Target, a helix-turn-helix protein from Lachnospiraceae: MDAITINTAKRVKDARKDAKLTQTELGKRIGKSKQWVSELERGNIKLSFEMAVSISNACDKTTEFFCHESP

Starting antibody Fv: VH: EVQLQQSGPDLVKPGASVKISCKTSGYTFTYHYMHWVKQSHGKSLEWIGGIDTLFGKTSYNQKFKDKATMTVDKSSSTGYMELRSLTSEDSAVYYCTRPLVDLGTPTYTYYWGQGTLVTVSS VL: DIQMTQTTSSLSASLGDRVTITCSASQGISNLVNWYQQKPDGTVKLLIYYAKKLASGVPSRFSGSGSGTDYSLTISNLEPEDIATYYCQQSYRLSMTFGGGTKLEIK

The predicted pose of the binder on its target:
Amino acid sequence: MDAITINTAKRVKDARKDAKLTQTELGKRIGKSKQWVSELERGNIKLSFEMAVSISNACDKTTEFFCHESP
Amino acid sequence: EVQLQQSGPDLVKPGASVKISCKTSGYTFTYHYMHWVKQSHGKSLEWIGGIDTLFGKTSYNQKFKDKATMTVDKSSSTGYMELRSLTSEDSAVYYCTRPLVDLGTPTYTYYWGQGTLVTVSS
Amino acid sequence: DIQMTQTTSSLSASLGDRVTITCSASQGISNLVNWYQQKPDGTVKLLIYYAKKLASGVPSRFSGSGSGTDYSLTISNLEPEDIATYYCQQSYRLSMTFGGGTKLEIK
Repeated sequence: MDAITINTAKRVKDARKDAKLTQTELGKRIGKSKQWVSELERGNIKLSFEMAVSISNACDKTTEFFCHESP
Repeated sequence: EVQLQQSGPDLVKPGASVKISCKTSGYTFTYHYMHWVKQSHGKSLEWIGGIDTLFGKTSYNQKFKDKATMTVDKSSSTGYMELRSLTSEDSAVYYCTRPLVDLGTPTYTYYWGQGTLVTVSS
Repeated sequence: DIQMTQTTSSLSASLGDRVTITCSASQGISNLVNWYQQKPDGTVKLLIYYAKKLASGVPSRFSGSGSGTDYSLTISNLEPEDIATYYCQQSYRLSMTFGGGTKLEIK
């Protein structure tokens, strides 16, 4: 798991929490199960460009948001 | 070398449509989002929207949702933006950009096309 | 929408000067701010991303600073090619917004 993948996992969780969504609610918006979202946020799934755009739209964040460590 | 080469300037009449192209080279087209930006004379830049270049999903600034339509042609590595029902308020330079983030390979820059001047005249 | 404000619209400085351009956001944007240079011919390039990170190929005399709502771009040794307009831009929300720009002129 490379540094970009690890950053993406943590930033997806940050974006979801900022949008006040549960993992289940985010999953519904992006066509994935709660378990899939949980595994993504744990860094166990490599985020595709398609899924990054879907999560971006669901959480009202840019895809750039996912590429950096939390401040 | 990454390049975003935009189509040349357009002089168009009110009520018409214009379609601006943005041909890319030097990177894998479908690995990046493409954004479009408007700059009216003497004014700041405005984000119009962005398009996922692999599947064609779009996000629009609400201000431009009824004005602009973004599309891509993956086979030619080219993005397009069509502006419809043109008025003098649409006279501007329009830029295509490639955002900073490439989730497949890390890139730390944001490329811009050279701009396309659209002039709407009576 | 998040409003980005550059209160200085025009700035004059001498070659070799240190110049600082500021940008304020209407809410916290967690360092998701980019700085762009637009040359007089209209060409635009990224200088700084994520508030403080230097983009590829950008001279080290450019630097970024700030946090929360307040950010700045500094040019540490002004050169003739730095005649341009400088824009900040937030990338925190999908509806991205730009500052009004700061035009830099050399005395």

The site comprised a largely helical surface around target F49, E50 and V53, the segment from D60 to E69, and nearby I4 and D18. The heavy chain covered I4, E50, V53, E64 and C67, while light-chain CDR-L3 lay along target D60, K61 and T62. Residues are numbered sequentially along each chain, not by an antibody convention. All structures were computed, so every effect on binding described here is a prediction, not a measurement. Each step was made on the baseline, the best design up to that point.

Step 1 introduced light-chain S91G/L94S in CDR-L3. S91 had hydrogen-bonded to target E64 and, through its backbone, to T62; L94 had packed against D60 and K61, with a backbone hydrogen bond to D60. The pair was expected to reduce affinity greatly. No reliable binding geometry emerged, possibly because smaller residues loosened the loop and removed leucine's packing surface.

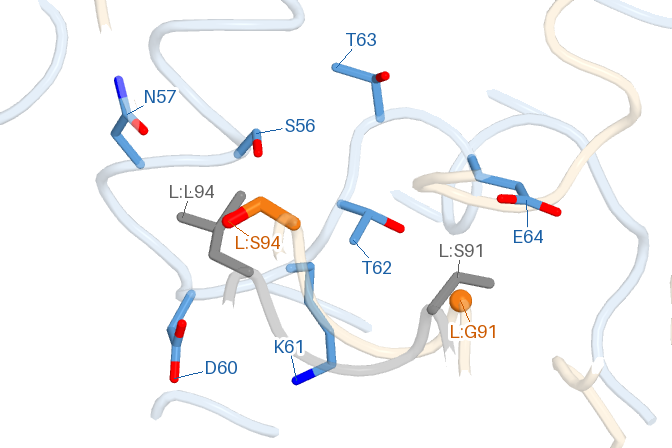
Light-chain S91G/L94S near target D60, K61, T62 and E64, with old side chains gray, new ones orange and target residues blue. Only one of the repeated predictions is pictured each time, with dashes for its possible hydrogen bonds; the description keeps to bonds found in a majority of the models.

In step 2, light-chain Y92R/R93P replaced a tyrosine resting on target K61 and F65 and an arginine that formed a salt bridge with D18, despite lying near the positive K61. This was predicted to be very harmful, and the complex could not be modeled with confidence. Losing the ring, losing the salt bridge and constraining the backbone with proline could each have contributed.

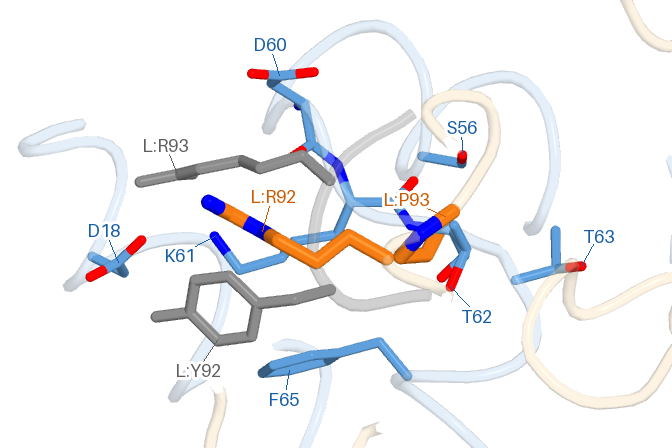
Light-chain Y92R/R93P near target D18, K61 and F65.

Step 3 combined heavy-chain T53I, at a CDR-H2 position without steady target contact, with light-chain R93Y, at the partner of target D18. Affinity was expected to fall. The binding mode was uncertain, but a neutral tyrosine could not have kept the salt bridge.

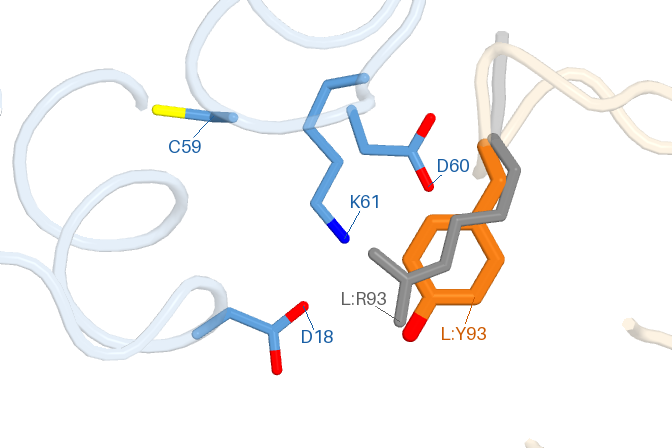
Light-chain R93Y near target D18, D60 and K61.

Step 4 paired heavy-chain P106R with light-chain R93P. P106, in CDR-H3, had packed against target I4, and R93 had paired with D18. The prediction was of severe harm, with no dependable placement of the antibody. The proline shared with step 2 was a plausible cause, although it was not tested alone.

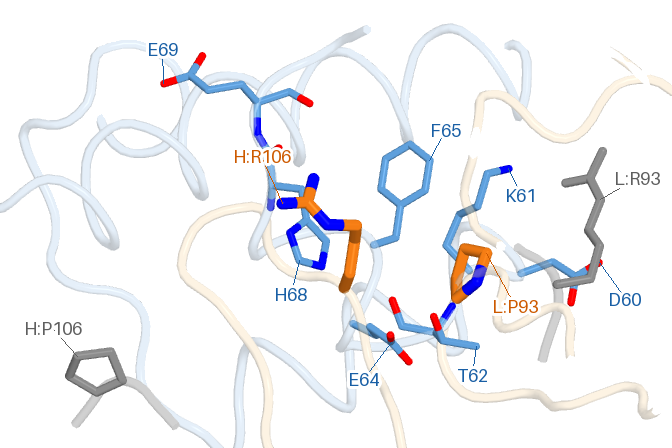
Heavy-chain P106R and light-chain R93P with target D60, K61, H68 and E69.

Light-chain Y92S/R93P, in step 5, again changed the residues facing target K61, F65 and D18. A large reduction in affinity was expected, and the geometry remained unresolved. Serine offered little of tyrosine's packing area, which may have compounded the effect of proline.

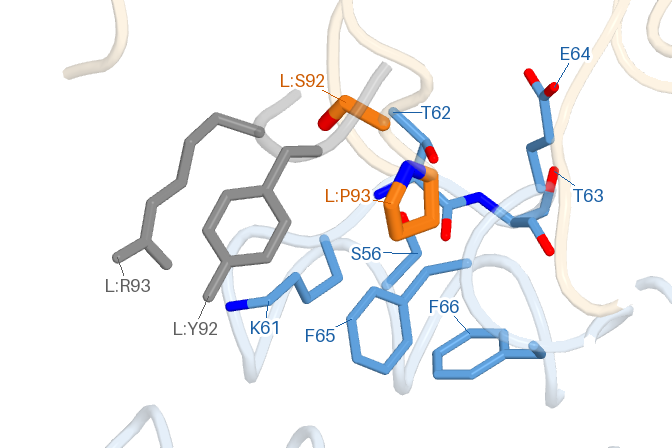
Light-chain Y92S/R93P near target K61, T62 and F65.

Step 6 made light-chain R93M/L94T, altering the salt bridge to target D18 and the packing on D60 and K61. These replacements were predicted to be very harmful and yielded no trustworthy complex. Methionine is long but uncharged, and threonine is shorter than leucine, so either interaction may have suffered.

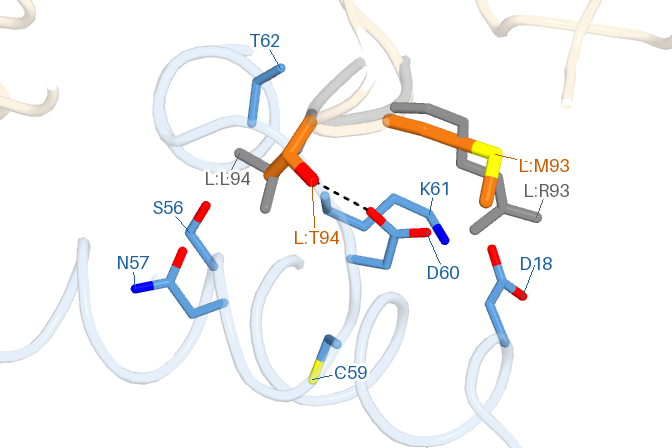
Light-chain R93M/L94T near target D18, D60 and K61.

Step 7 introduced heavy-chain K57R/P106R. K57, in CDR-H2, had made no consistent contact, while P106 had rested on target I4. The pair was expected to enhance affinity and became the baseline. R106 packed against target N7 and E69 and formed a salt bridge with E69, whereas R57 only grazed R29 and N57. Heavy-chain L103 also gained packing on target C67. The new charge pair was a likely contributor, though the replacements were not separated, and the result pointed toward light-chain R93P as the problem in step 4.

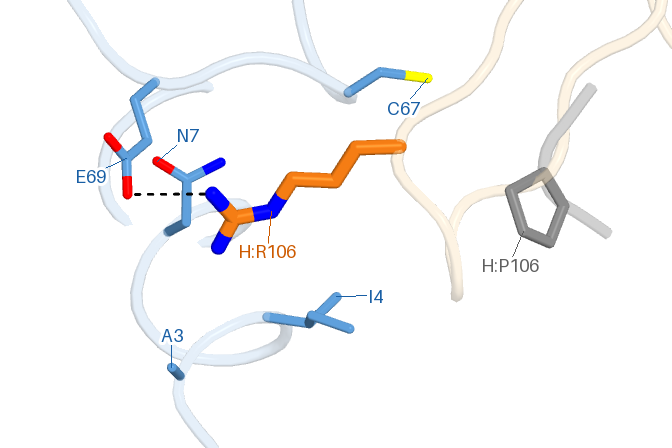
Heavy-chain P106R near target I4, N7 and E69.

In step 8, light-chain L32P/L94F changed a CDR-L1 leucine lying on target E64 and F65 and the CDR-L3 leucine that now covered D60, K61 and T62. It was predicted to be highly harmful. With no credible model of the complex, distortion by proline and crowding by phenylalanine both remained possible.

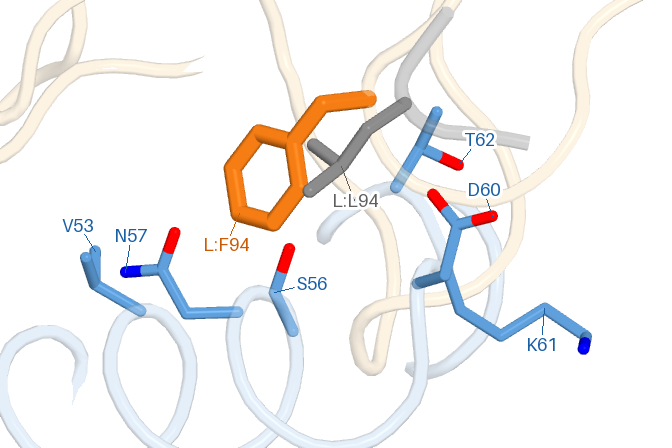
Light-chain L94F near target D60, K61 and T62.

Step 9 combined heavy-chain R57K with light-chain R93K. R57 had only brushed the target, while R93 had paired with target D18 and packed on D60. Although both charges were preserved, affinity was expected to drop sharply, and the binding mode became uncertain. Since the starting design had accommodated heavy-chain K57, the result suggested a need for arginine's reach or its broad guanidinium group at light-chain 93.

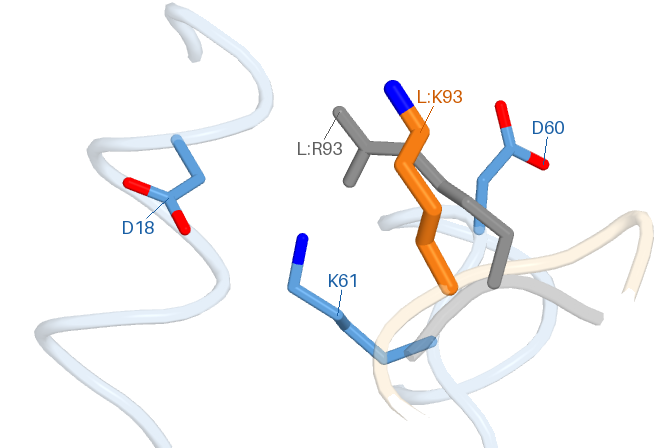
Light-chain R93K near target D18, D60 and K61.

Step 10 tested heavy-chain L103Y with light-chain Y92Q. L103, in CDR-H3, had packed on target F49 and C67, and Y92 on K61 and F65. The combination was predicted to be very harmful and gave no settled geometry. Tyrosine may have been too bulky for the first patch, or glutamine too polar for the second.

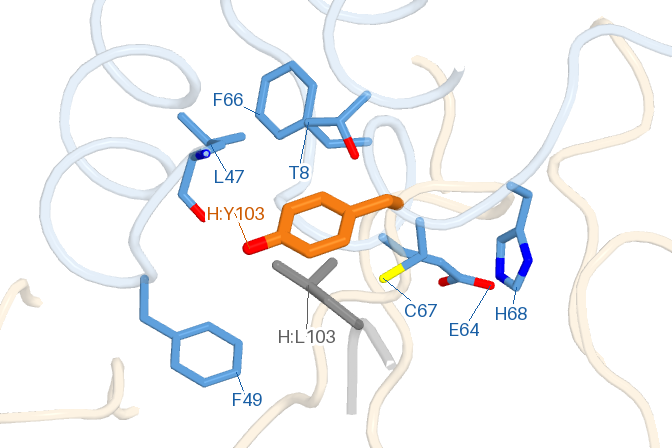
Heavy-chain L103Y near target F49, F66 and C67.

Light-chain R93P/L94W, in step 11, replaced the residues spanning target D18 and D60 to T62. A steep loss of affinity was expected. The antibody could not be placed reliably, as in the earlier R93P variants, so the cost of the large tryptophan itself was unclear.

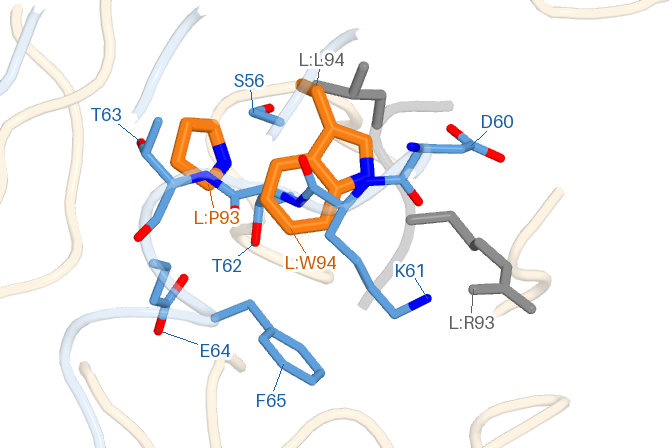
Light-chain R93P/L94W near target D60, K61 and T62.

Step 12 joined heavy-chain D52G to light-chain L94K. D52, in CDR-H2, had packed on target V53 and hydrogen-bonded to N57, and L94 had lain along D60 to T62. This was predicted to be harmful. G52 made no steady contact, while K94 packed on target N57, D60 and K61 and hydrogen-bonded to N57. Light-chain R93 gained a salt bridge with target D60, and light-chain K53 lost a hydrogen bond to H68. Lysine's aliphatic stem apparently mimicked leucine in part, but the new interactions seemed not to offset the losses.

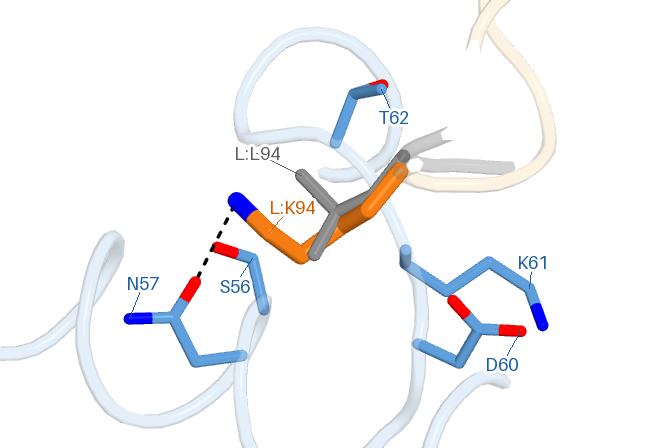
Light-chain L94K near target N57, D60 and K61.

Step 13 made heavy-chain H32W/L54K, where H32 in CDR-H1 had packed on target F49 and L54 in CDR-H2 on E50. Affinity was expected to be greatly reduced, and no convincing complex formed in the model. Tryptophan may have crowded target F49, and any attraction between lysine and E50 did not rescue the pair.

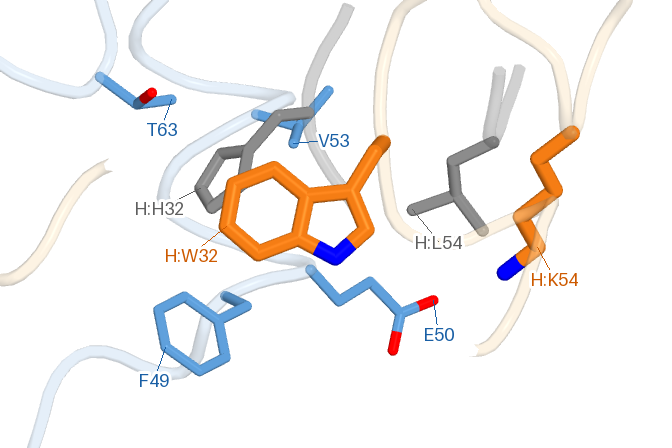
Heavy-chain H32W/L54K near target F49, E50 and V53.

In step 14, heavy-chain R57S and light-chain L94N replaced a marginal contact with target R29 and N57 and the packing on D60 to T62. The change was predicted to be very harmful. The geometry was unresolved, but as in steps 1 and 6, a short polar residue may have been a poor substitute for leucine.

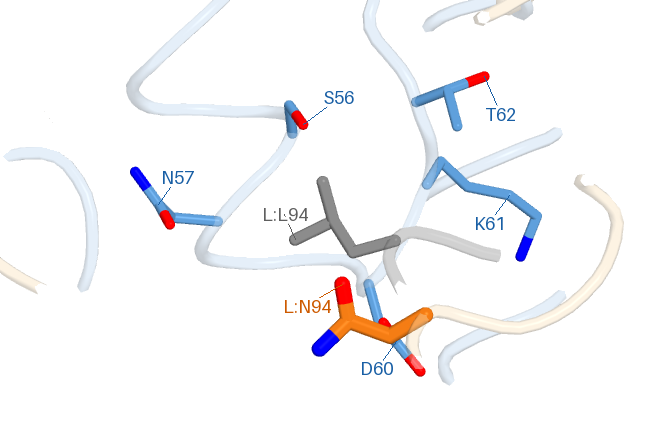
Light-chain L94N near target D60, K61 and T62.

Step 15 introduced light-chain L32V/S91N. L32 had packed on target E64 and F65, and S91 had hydrogen-bonded to T62 and E64. A large fall in affinity was expected, again without a reliable binding mode. Valine may have fallen short of the target, or asparagine may have needed more room than was available.

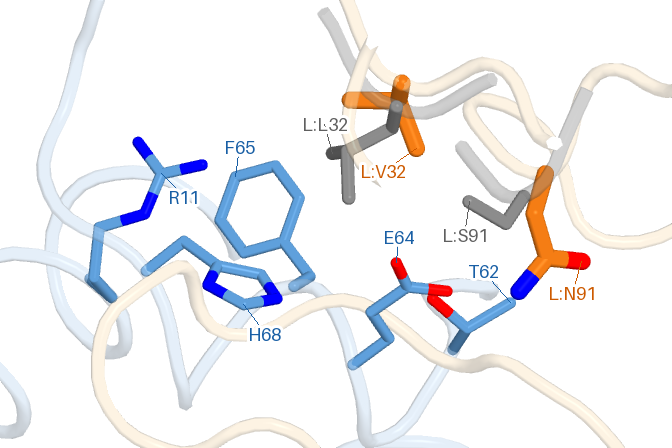
Light-chain L32V/S91N near target T62, E64 and F65.

Step 16 paired heavy-chain F55E with light-chain Y92L, replacing rings that had packed on target E50 and V53 and on K61 and F65, respectively. It was predicted to be severely harmful, and the complex was poorly defined. Glutamate could have been repelled by target E50, while leucine lacked tyrosine's flat face.

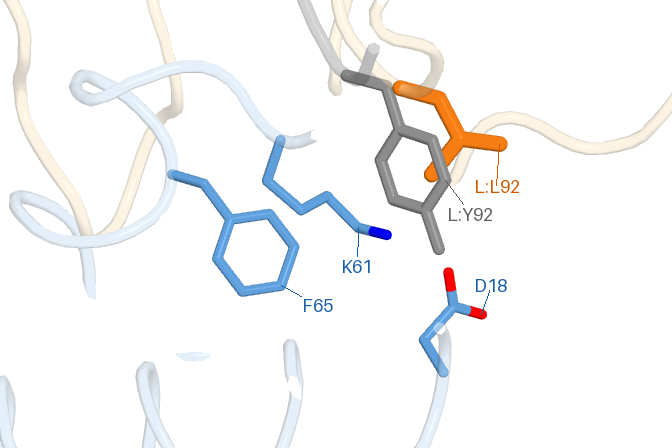
Light-chain Y92L near target D18, K61 and F65.

Step 17 made light-chain K53N/S91A. K53, in CDR-L2, had packed against and hydrogen-bonded to target H68, and S91 had bonded to T62 and E64. The pair was predicted to be helpful and was carried forward as the baseline. N53 only skimmed target H68, and A91 kept the backbone bond to T62 without the bond to E64. Heavy-chain V101 shifted from target C67 to T63 and E64, light-chain N31 gained packing on P71, and light-chain Y49 lost its packing on H68. These contacts did not clearly explain the gain, but the serine hydroxyl appeared dispensable.

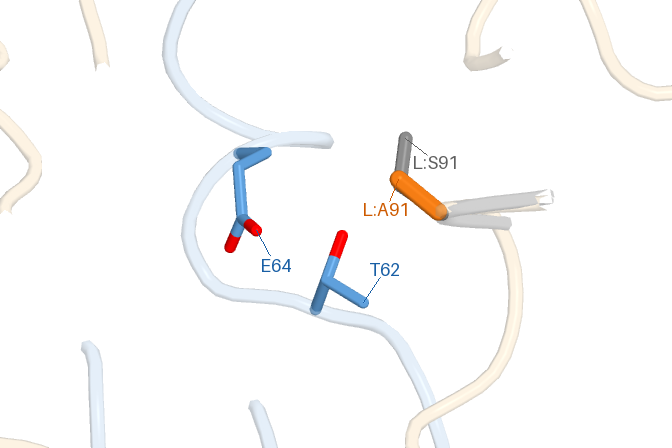
Light-chain S91A near target T62 and E64.

Step 18 tested heavy-chain Y31K/Y110S. Y31, in CDR-H1, had packed on target F49, and Y110, in CDR-H3, had packed against and hydrogen-bonded to E64. The replacements were expected to reduce affinity. K31 scarcely reached target F49, and S110 made no steady contact. Heavy-chain H32 and V101 also lost target F49, and heavy-chain F55 lost S54. Gains elsewhere, including a hydrogen bond from light-chain Y92 to target D18, apparently did not compensate for the weaker packing around F49 and E64.

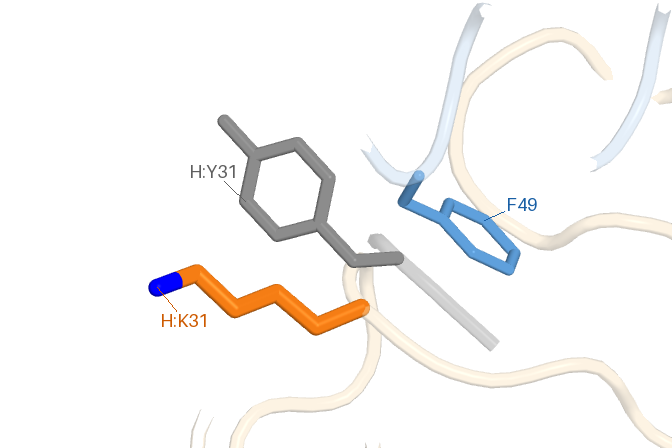
Heavy-chain Y31K beside target F49.

The best design overall was that of step 17, carrying heavy-chain K57R/P106R and light-chain K53N/S91A. Its interface was modeled with confidence, and it was expected to bind far more strongly than the starting antibody.

Final design: VH: EVQLQQSGPDLVKPGASVKISCKTSGYTFTYHYMHWVKQSHGKSLEWIGGIDTLFGRTSYNQKFKDKATMTVDKSSSTGYMELRSLTSEDSAVYYCTRPLVDLGTRTYTYYWGQGTLVTVSS VL: DIQMTQTTSSLSASLGDRVTITCSASQGISNLVNWYQQKPDGTVKLLIYYAKNLASGVPSRFSGSGSGTDYSLTISNLEPEDIATYYCQQAYRLSMTFGGGTKLEIK

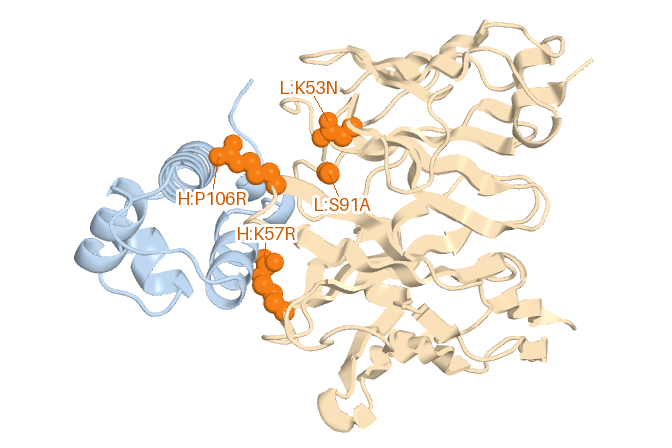
The final complex, with the target pale blue, the antibody pale orange and side chains that differ from the start shown as orange spheres.

Because replacements came in pairs, preferences at single positions remained inferences. The predictions favored a CDR-L3 whose backbone hydrogen-bonded to target D60 and T62, with a small residue such as alanine at light-chain 91, tyrosine at 92 against K61 and F65, arginine at 93 toward D18, and leucine at 94 over D60 and K61. They also favored aromatic and aliphatic cover for target F49 from heavy-chain Y31, H32, V101 and L103, and for V53 from heavy-chain Y33 and F55. Target N57 was met by polar groups on heavy-chain Y33 and D52, E64 by heavy-chain Y110 and light-chain L32, and E69 by an arginine at heavy-chain 106. The models disfavored variants with proline in the contacting light-chain loops, any substitute tried for light-chain R93 including lysine, short polar or bulky aromatic residues at light-chain 94, and loss of the tyrosines lying against target F49, E64 and F65.